# Tuning an antibody against an archaeal KEOPS subunit

The target was an archaeal subunit of KEOPS, a complex involved in tRNA modification, and the sequence used may cover only one domain. The site was a largely helical surface with exposed aromatic and charged side chains, bordered by a loop and a strand.

Target sequence: MFQCVIKIKNENAREILKSLEIENRGYVDSRLEGEYLIFEIKSNNFKSFYRTVDDLMNALSLAVNIMKE

Starting antibody variable domains: VH: QVQLVESGGGVVQPGGSLRLSCAASGFTFSSYEMHWVRQVPGKGLEWVAIISHDSRVIYYADSVQGRFTISRDNSKKTLFLRMNSLRAEDTAVYYCAKDHGGEFFFEYWGQGTLVTVSS VL: DIQMTQSPSTLSASVGDRVTITCRASQGVDNDLAWYQQKPGKAPKLLIYKNTYLQSGVPSRFSGSGSGTEFTLTITSLQPEDFATYYCQQTESGITFGQGTKVEIK

A model of the two together, with the target as the first chain:
Amino acid sequence: MFQCVIKIKNENAREILKSLEIENRGYVDSRLEGEYLIFEIKSNNFKSFYRTVDDLMNALSLAVNIMKE
Amino acid sequence: QVQLVESGGGVVQPGGSLRLSCAASGFTFSSYEMHWVRQVPGKGLEWVAIISHDSRVIYYADSVQGRFTISRDNSKKTLFLRMNSLRAEDTAVYYCAKDHGGEFFFEYWGQGTLVTVSS
Amino acid sequence: DIQMTQSPSTLSASVGDRVTITCRASQGVDNDLAWYQQKPGKAPKLLIYKNTYLQSGVPSRFSGSGSGTEFTLTITSLQPEDFATYYCQQTESGITFGQGTKVEIK
């Protein structure tokens, strides 16, 4: 089992999470705790796990940058 | 044409450190995952580490976790492996390898650099 | 991790022969399998990826087949330059290689 937890503090956390919910990410659980976004990624397959984490990091980076406008 | 050229190998005592470098050319280095793979005499090939195109996602084989650090400098098209707390079982030829489209197949390999850990 | 076992360990053949090398996985690896050729003193070279896809620049006499836990690399007409050691590799769960098959020219 490969596991990762990503925790991000952002004032636009709800909007960022909402923008990502329309993506089909079968290995990712997400939640809000105040201004914190929390993602838990779990997979038994290393390639799928790596790809999921990398795709999420790219999507988060884009979403955070867009919200700064 | 794709070229990968490793350097920095040598003889080091147990507990010592080395830094390997891999100079890349002939492809857009900053677009691809890169790996280190080693070939241990008498034991064959062993995957060592992966680094994503932007260095945000990094994973290691259990045998080197906590001792080795993979990194890259995209502006210089260079991949690195810093090896600390070296052991006899780390003796191998170390290859820099380009990932095949995120599929974890090794499309191109360098010529390798030999690391020998001995007293 | 998935263990990869190759057979035979060494194979002797003549130029023009059809050669087969078998790779057996300890559990299913889907199409996440590759074959590499390695000549003495040189790095491995990718031949086949995703079980059946020929890497660019690799002669068509090389082919991959199989499914589930058993996979085969075939050379349909062995050439003098095909003297080498061949490795299979899976990436379904972790990244692991077979121990190698040395092909010797009679």

Nothing was tested at the bench; all structures and binding effects here were computed. Numbering runs sequentially along each chain, without a standard antibody scheme.

At the start, heavy-chain Trp47, Tyr59 and Phe104 and light-chain Ile95 lay against the target's Phe46, while heavy-chain Glu33, Ile50, Val57, Tyr59 and Phe104 surrounded its Tyr50. Each variant was built on the current lead, the best design up to that point.

## 1. Light-chain Gly94Tyr

With Gly94Tyr included, the antibody was predicted to outbind the starting design. Glycine in this CDR-L3 position had only grazed the target's Phe46, whereas tyrosine rested against both Phe2 and Phe46. Heavy-chain Glu33 also gained a hydrogen bond to the target's Tyr50. Covering exposed aromatic surface may have helped, as may replacing a flexible glycine. This variant became the current lead.

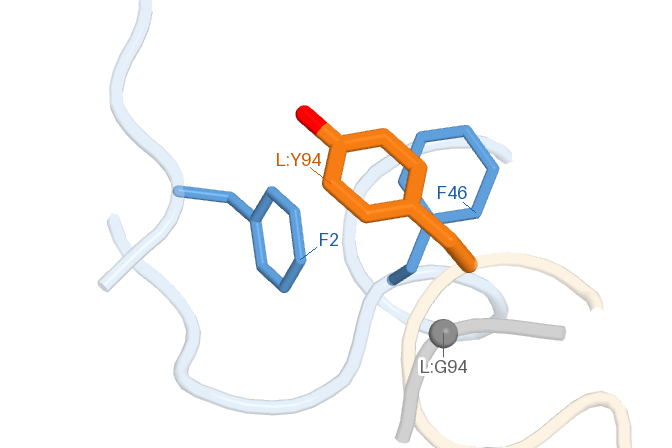
Light-chain Gly94Tyr beside the target's Phe2 and Phe46, with the old side chain gray, the new one orange and target residues blue. The close-ups each come from a single predicted structure, whose polar contacts are dashed; some don't hold up in repeat predictions, and the text doesn't count them.

## 2. Light-chain Asp32Thr

For the Asp32Thr variant, expected binding was on par with the current lead's. The CDR-L1 aspartate had formed a salt bridge with the target's Lys47, while threonine only brushed Asn45 and Lys47. The bridge apparently added little, as is common where water competes for the charges. Aspartate stayed.

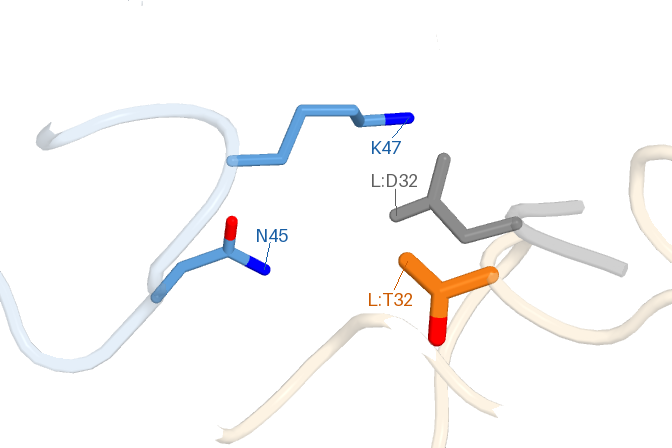
Light-chain Asp32Thr with the target's Asn45 and Lys47.

## 3. Heavy-chain Tyr59Phe

Taking the current lead as the baseline, Tyr59Phe left predicted affinity about level. In CDR-H2, phenylalanine met the target's Phe46, Phe49 and Tyr50 just as tyrosine had, suggesting that the hydroxyl was dispensable. The swap was not kept.

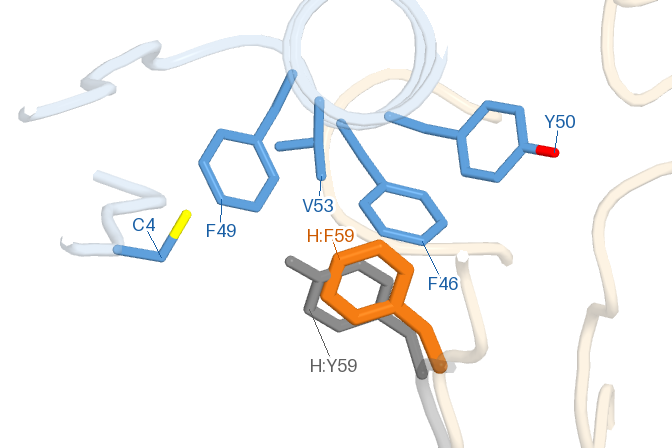
Heavy-chain Tyr59Phe with the target's Cys4, Phe46, Phe49, Tyr50 and Val53.

## 4. Light-chain Tyr94Asp

Tyr94Asp against the current lead was a tie in predicted binding. Aspartate gave up the packing on the target's Phe2 and scarcely reached Phe46. However, light-chain Ser93 gained a backbone hydrogen bond with Phe46, and light-chain Ile95 packed against it. These contacts may have compensated, so a ring was not the only workable replacement for glycine. Tyrosine remained.

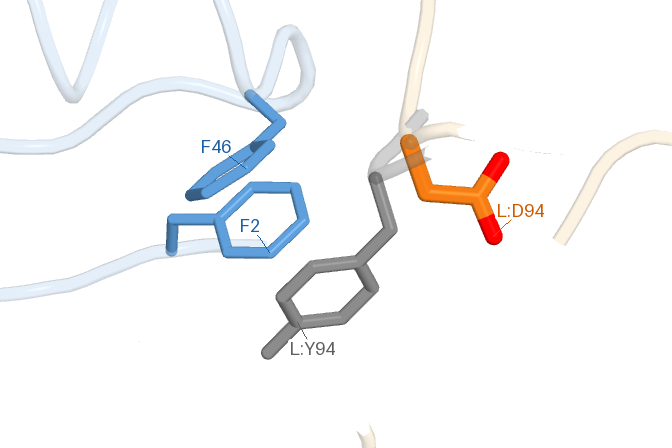
Light-chain Tyr94Asp near the target's Phe2 and Phe46.

## 5. Heavy-chain Tyr59Arg

Once Tyr59Arg was introduced, binding was expected to decrease relative to the current lead. The variant could not be placed reliably on the target, so its contacts were unknown. A flexible, charged chain was plausibly a poor substitute for a ring among the target's Phe46, Phe49 and Tyr50. It was dropped.

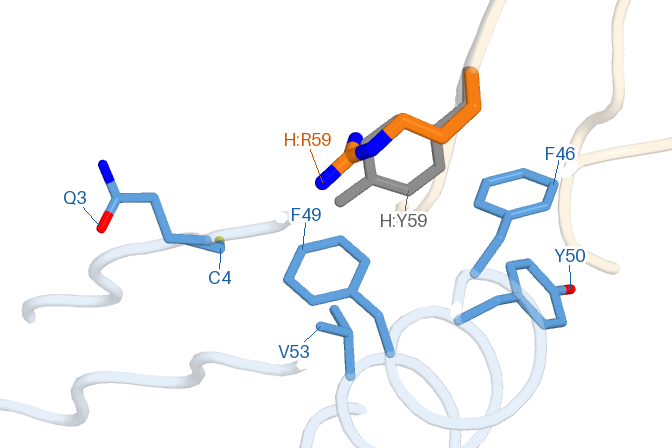
Heavy-chain Tyr59Arg with the target's Gln3, Cys4, Phe46, Phe49, Tyr50 and Val53.

## 6. Heavy-chain Tyr59Gly

Carrying Tyr59Gly, the antibody was predicted to underperform the current lead. Again, no trustworthy bound arrangement emerged. Glycine adds no charge, which suggested that losing the ring from the target's aromatic patch was costly in itself. Tyrosine was retained.

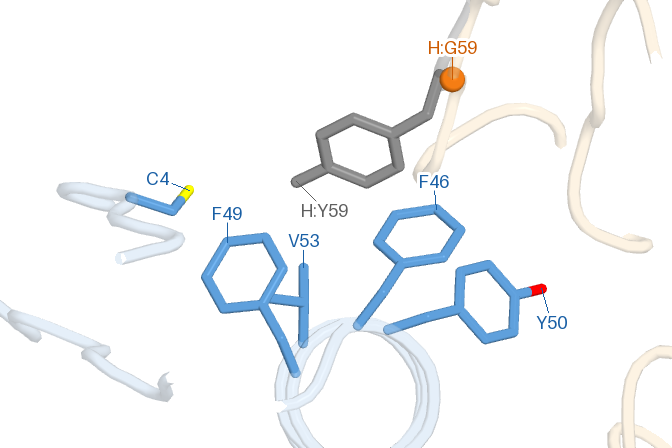
Heavy-chain Tyr59Gly laid onto the earlier design's pose, with the target's Cys4, Phe46, Phe49, Tyr50 and Val53.

## 7. Heavy-chain Phe105Trp

The Phe105Trp variant was expected to bind about as well as the current lead. This CDR-H3 phenylalanine had no consistent target contact, and tryptophan just skimmed the target's Lys47. Hydrogen bonds to that lysine appeared from heavy-chain Glu103, involving backbone, and from light-chain Thr91, but brought no evident benefit. The lead stood.

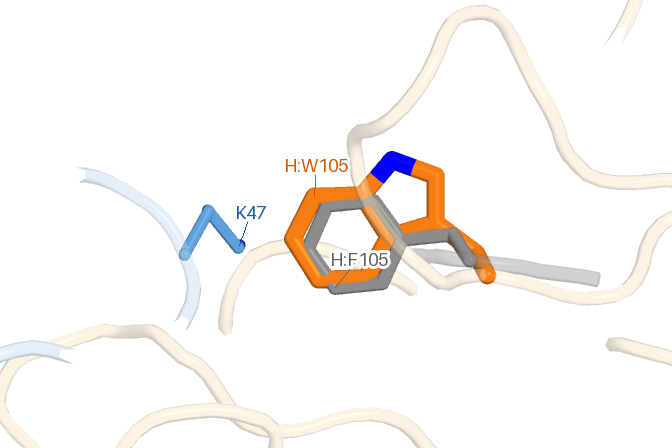
Heavy-chain Phe105Trp near the target's Lys47.

## 8. Light-chain Asp32Tyr

Relative to the current lead, Asp32Tyr kept computed affinity near baseline. Tyrosine packed against the target's Lys47 in place of the salt bridge, and heavy-chain Glu33 lost its hydrogen bond to the target's Tyr50. Since acidic, small polar and aromatic residues all fared alike, this position seemed permissive. Aspartate again stayed.

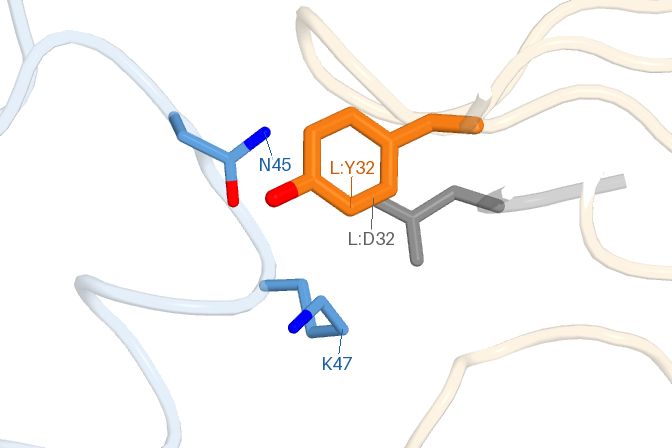
Light-chain Asp32Tyr with the target's Asn45 and Lys47.

## 9. Heavy-chain Phe104Tyr

Between Phe104Tyr and the current lead, the predicted advantage went to the lead. Both CDR-H3 rings contacted the target's Phe46, Lys47 and Tyr50, but their surroundings differed. Heavy-chain Glu33 lost its hydrogen bond and packing with Tyr50, and heavy-chain Trp47 came away from Phe46.

New hydrogen bonds did not make up the difference: heavy-chain Ser52 and Val57 bonded to the target's Tyr50 through backbone atoms, and light-chain Thr91 to its Lys47. The added hydroxyl may have crowded a snug, oily space. The swap was discarded.

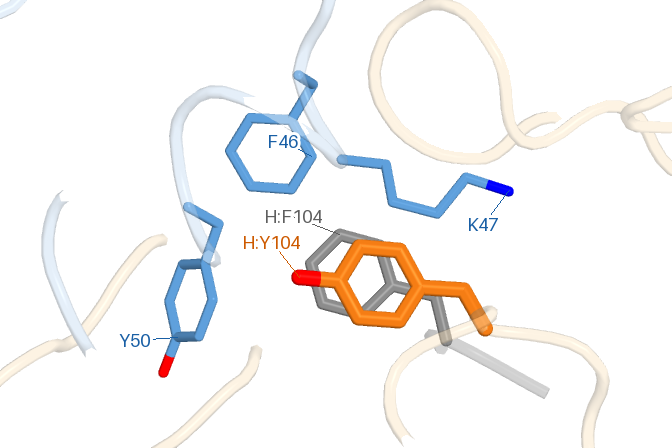
Heavy-chain Phe104Tyr against the target's Phe46, Lys47 and Tyr50.

## 10. Heavy-chain Arg56Tyr/Gly102Gln/Phe104Tyr

With Arg56Tyr/Gly102Gln/Phe104Tyr in place, binding was expected to fall below the current lead's. Heavy-chain Tyr56 kept arginine's packing on the target's Met57 but not its hydrogen bond to Ser61. Heavy-chain Gln102 hydrogen-bonded to the target's Asp54, where glycine had only skirted Lys47 and Arg51.

Heavy-chain Tyr104 and Trp47 both lost touch with the target's Phe46, and the hydrogen bond to its Tyr50 again shifted from heavy-chain Glu33 to Ser52. Phe104Tyr had been unfavorable alone and could account for the result, leaving the other swaps unresolved. None was kept.

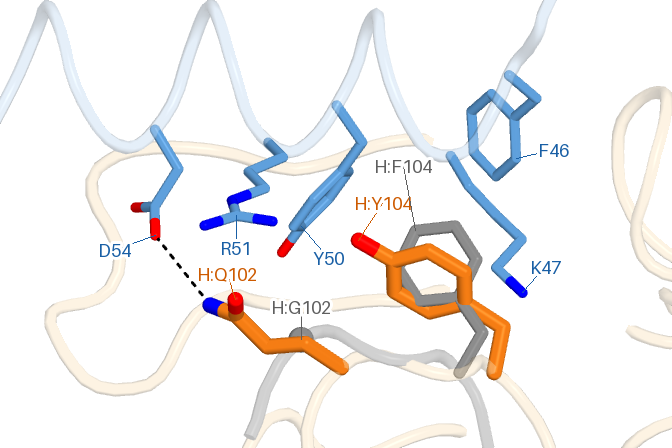
Heavy-chain Phe104Tyr and Gly102Gln with the target's Phe46, Lys47, Tyr50, Arg51 and Asp54.

## 11. Heavy-chain Phe104Leu

Given Phe104Leu, the antibody was predicted to outbind the current lead by a wide margin. Leucine touched the same target residues as phenylalanine: Phe46, Lys47 and Tyr50. The new contacts came from the light chain, where Thr91 formed a backbone-to-backbone hydrogen bond with the target's Lys47, Glu92 packed on Asn45, and Ile95 on Phe46.

A smaller hydrophobic side chain probably let CDR-L3 settle closer, which would also fit the poorer showing of the bulkier tyrosine. This variant became the current lead.

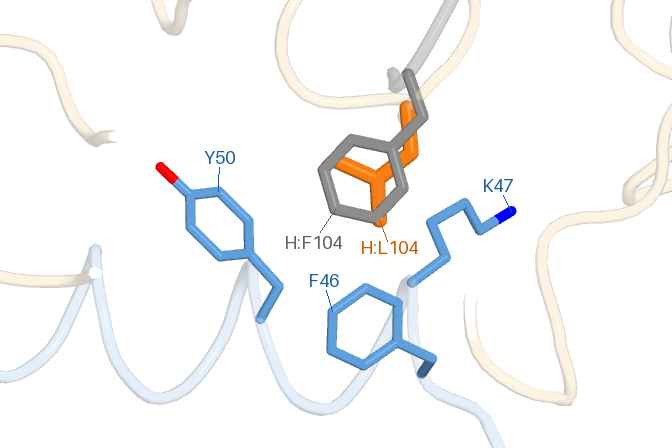
Heavy-chain Phe104Leu against the target's Phe46, Lys47 and Tyr50.

## 12. Heavy-chain Tyr59Leu

For the Tyr59Leu variant, predicted binding was weaker than the current lead's. Leucine still met the target's Phe46 but no longer reached Phe49 or Tyr50. Hydrophobicity alone seemed insufficient here, since only aromatic rings had spanned the patch. Tyrosine stayed.

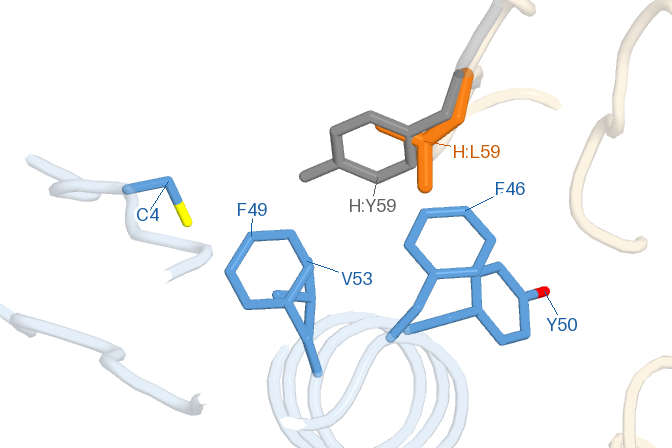
Heavy-chain Tyr59Leu with the target's Cys4, Phe46, Phe49, Tyr50 and Val53.

## 13. Heavy-chain Glu103Tyr and light-chain Glu92Met/Ser93Gly

Against the current lead, Glu103Tyr/Glu92Met/Ser93Gly raised predicted affinity. Light-chain Met92 lost glutamate's hydrogen bond to the target's Asn45 but preserved the packing there and the backbone bond with Phe46. Heavy-chain position 103 remained at the fringe of the target's Lys47, and light-chain position 93 at the fringe of its Phe2.

The contacts did not explain the gain. Removing two acidic groups might have lowered the cost of shedding water, but no swap was tested separately. All three entered the current lead.

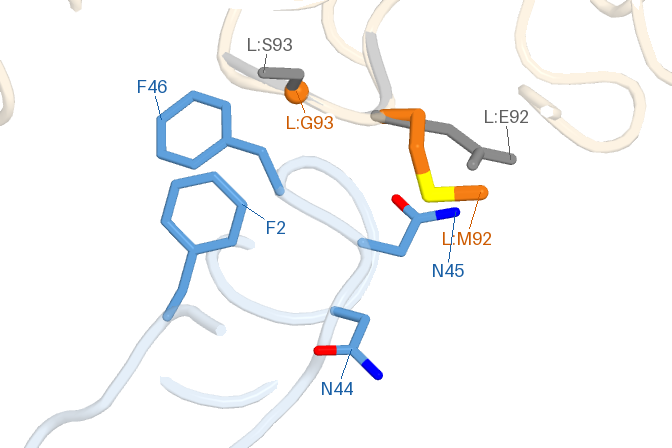
Light-chain Glu92Met and Ser93Gly with the target's Phe2, Asn44, Asn45 and Phe46.

## 14. Heavy-chain His100Leu and light-chain Thr91Ser/Met92Tyr

His100Leu/Thr91Ser/Met92Tyr versus the current lead ended in a predicted draw. Heavy-chain position 100 made no lasting target contact with either side chain. Light-chain Ser91 and Tyr92 maintained the backbone bonds to the target's Lys47 and Phe46, and the tyrosine extended its packing from Asn45 to Asn44.

Heavy-chain Gly101 added a backbone hydrogen bond to the target's Arg51, and light-chain Asp32 packed on its Lys47. Gains and costs may have cancelled, and the set was not adopted.

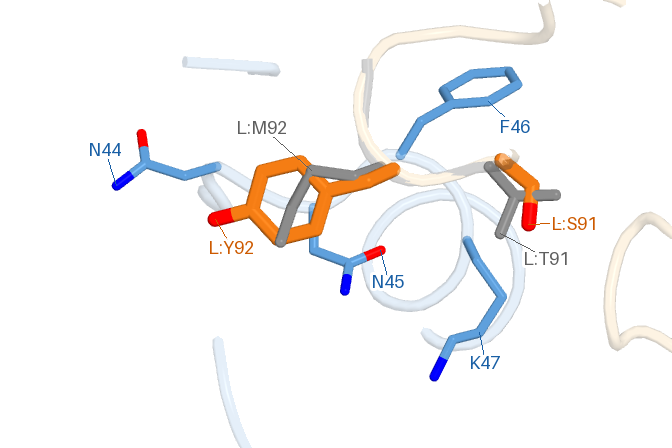
Light-chain Met92Tyr and Thr91Ser with the target's Asn44, Asn45, Phe46 and Lys47.

## 15. Heavy-chain Leu104Glu and light-chain Asp30Ser/Tyr94Arg

Once Leu104Glu/Asp30Ser/Tyr94Arg was introduced, binding was expected to drop far below the current lead's. No dependable pose was found. The swaps put charges where heavy-chain Leu104 and light-chain Tyr94 had flanked the target's Phe46, and replaced light-chain Asp30, which had hydrogen-bonded to its Asn45. Burying glutamate was a plausible cost, though the blame could not be assigned. The variant was dropped.

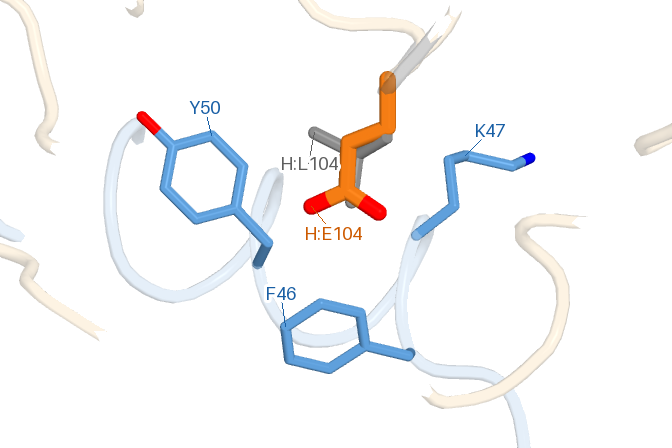
Heavy-chain Leu104Glu laid onto the earlier design's pose, with the target's Phe46, Lys47 and Tyr50.

## 16. Heavy-chain Glu33Leu/His53Arg and light-chain Met92Arg

With Glu33Leu/His53Arg/Met92Arg included, the antibody was predicted to trail the current lead. In CDR-H1, heavy-chain Leu33 removed a like charge near the target's Asp54 and still packed on Tyr50, but could not hydrogen-bond to it. Heavy-chain Arg53 traded histidine's hydrogen bond with the target's Asn58 for a salt bridge to Asp54. Light-chain Arg92 kept methionine's contacts and added packing and a hydrogen bond at the target's Asn44.

Meanwhile, heavy-chain Trp47 and light-chain Ile95 both came off the target's Phe46. That loosening may have outweighed the better charge pairing, although no single swap could be held responsible. The lead was unchanged.

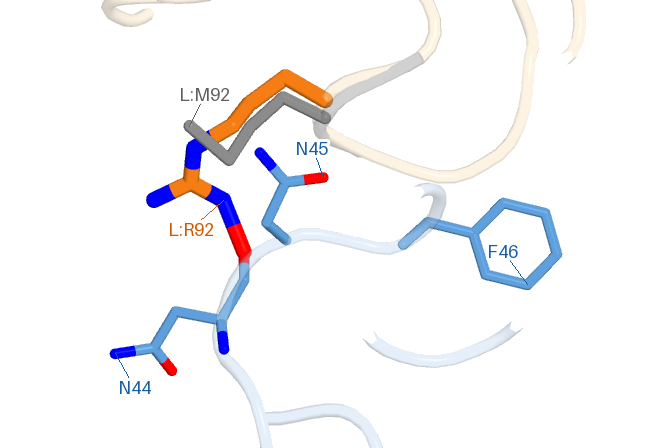
Light-chain Met92Arg with the target's Asn44, Asn45 and Phe46.

## 17. Light-chain Thr91Ser

With the current lead as the baseline, Thr91Ser lowered predicted affinity. The backbone bond to the target's Lys47 survived, but light-chain Ile95 stopped packing on its Phe46. Threonine's methyl group may have helped shape CDR-L3, in which case the accompanying swaps in variant 14 could have masked its loss. Threonine was retained.

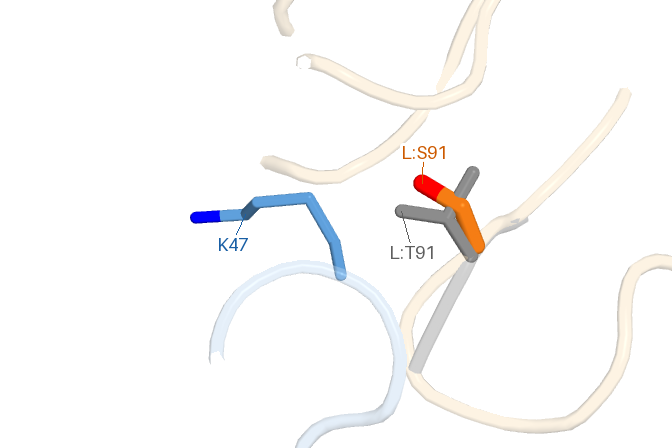
Light-chain Thr91Ser beside the target's Lys47.

## 18. Heavy-chain Tyr59Asp/Tyr103Trp and light-chain Tyr94Arg

Between Tyr59Asp/Tyr103Trp/Tyr94Arg and the current lead, predicted binding strongly favored the lead. The variant had no convincing placement on the target. Heavy-chain Tyr103 had been peripheral, but heavy-chain Tyr59 and light-chain Tyr94 had both covered the target's Phe46. Losing the ring at 59 fitted the earlier setbacks there, though the other swaps may have contributed. None was carried forward.

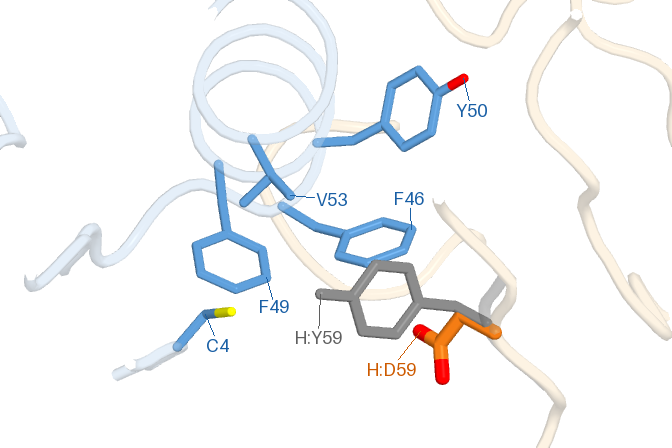
Heavy-chain Tyr59Asp laid onto the earlier design's pose, with the target's Cys4, Phe46, Phe49, Tyr50 and Val53.

## What the target wants from a binder

The best design overall was variant 13, predicted to bind far better than the start, with a confidently modelled interface. It carried heavy-chain Glu103Tyr/Phe104Leu and light-chain Glu92Met/Ser93Gly/Gly94Tyr.

Final sequences: VH: QVQLVESGGGVVQPGGSLRLSCAASGFTFSSYEMHWVRQVPGKGLEWVAIISHDSRVIYYADSVQGRFTISRDNSKKTLFLRMNSLRAEDTAVYYCAKDHGGYLFFEYWGQGTLVTVSS VL: DIQMTQSPSTLSASVGDRVTITCRASQGVDNDLAWYQQKPGKAPKLLIYKNTYLQSGVPSRFSGSGSGTEFTLTITSLQPEDFATYYCQQTMGYITFGQGTKVEIK

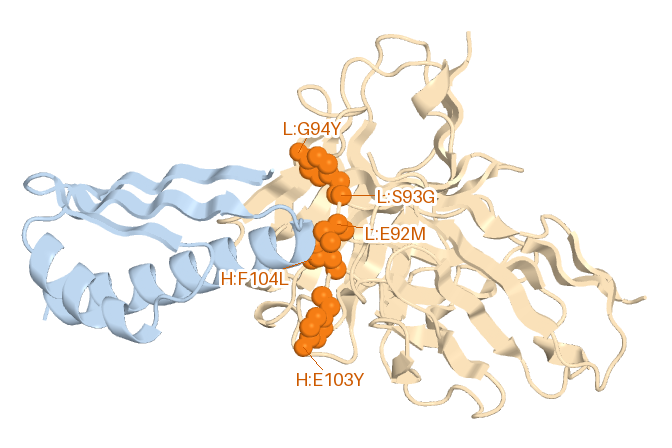
The final complex, with the target pale blue, the antibody pale orange and side chains that differ from the start as orange spheres.

The predictions favored close hydrophobic packing around the target's Phe46 and Tyr50. That meant an aromatic ring at heavy-chain 59, reaching Phe49 as well, and a compact leucine at heavy-chain 104, supported by heavy-chain Trp47 and light-chain Ile95.

In the light chain, they favored threonine at 91 and backbone hydrogen bonds from positions 91 and 92 to the target's Lys47 and Phe46. Tyrosine at 94 beat glycine, although aspartate did about as well, and position 32 accepted varied chemistry. Light-chain Met92 and Gly93 and heavy-chain Tyr103 were supported only as a group.

The predictions argued against non-aromatic residues at heavy-chain 59, tyrosine at heavy-chain 104 and, less certainly, glutamate there or arginine at light-chain 94. New hydrogen bonds or salt bridges did not rescue variants that loosened the packing around the target's Phe46.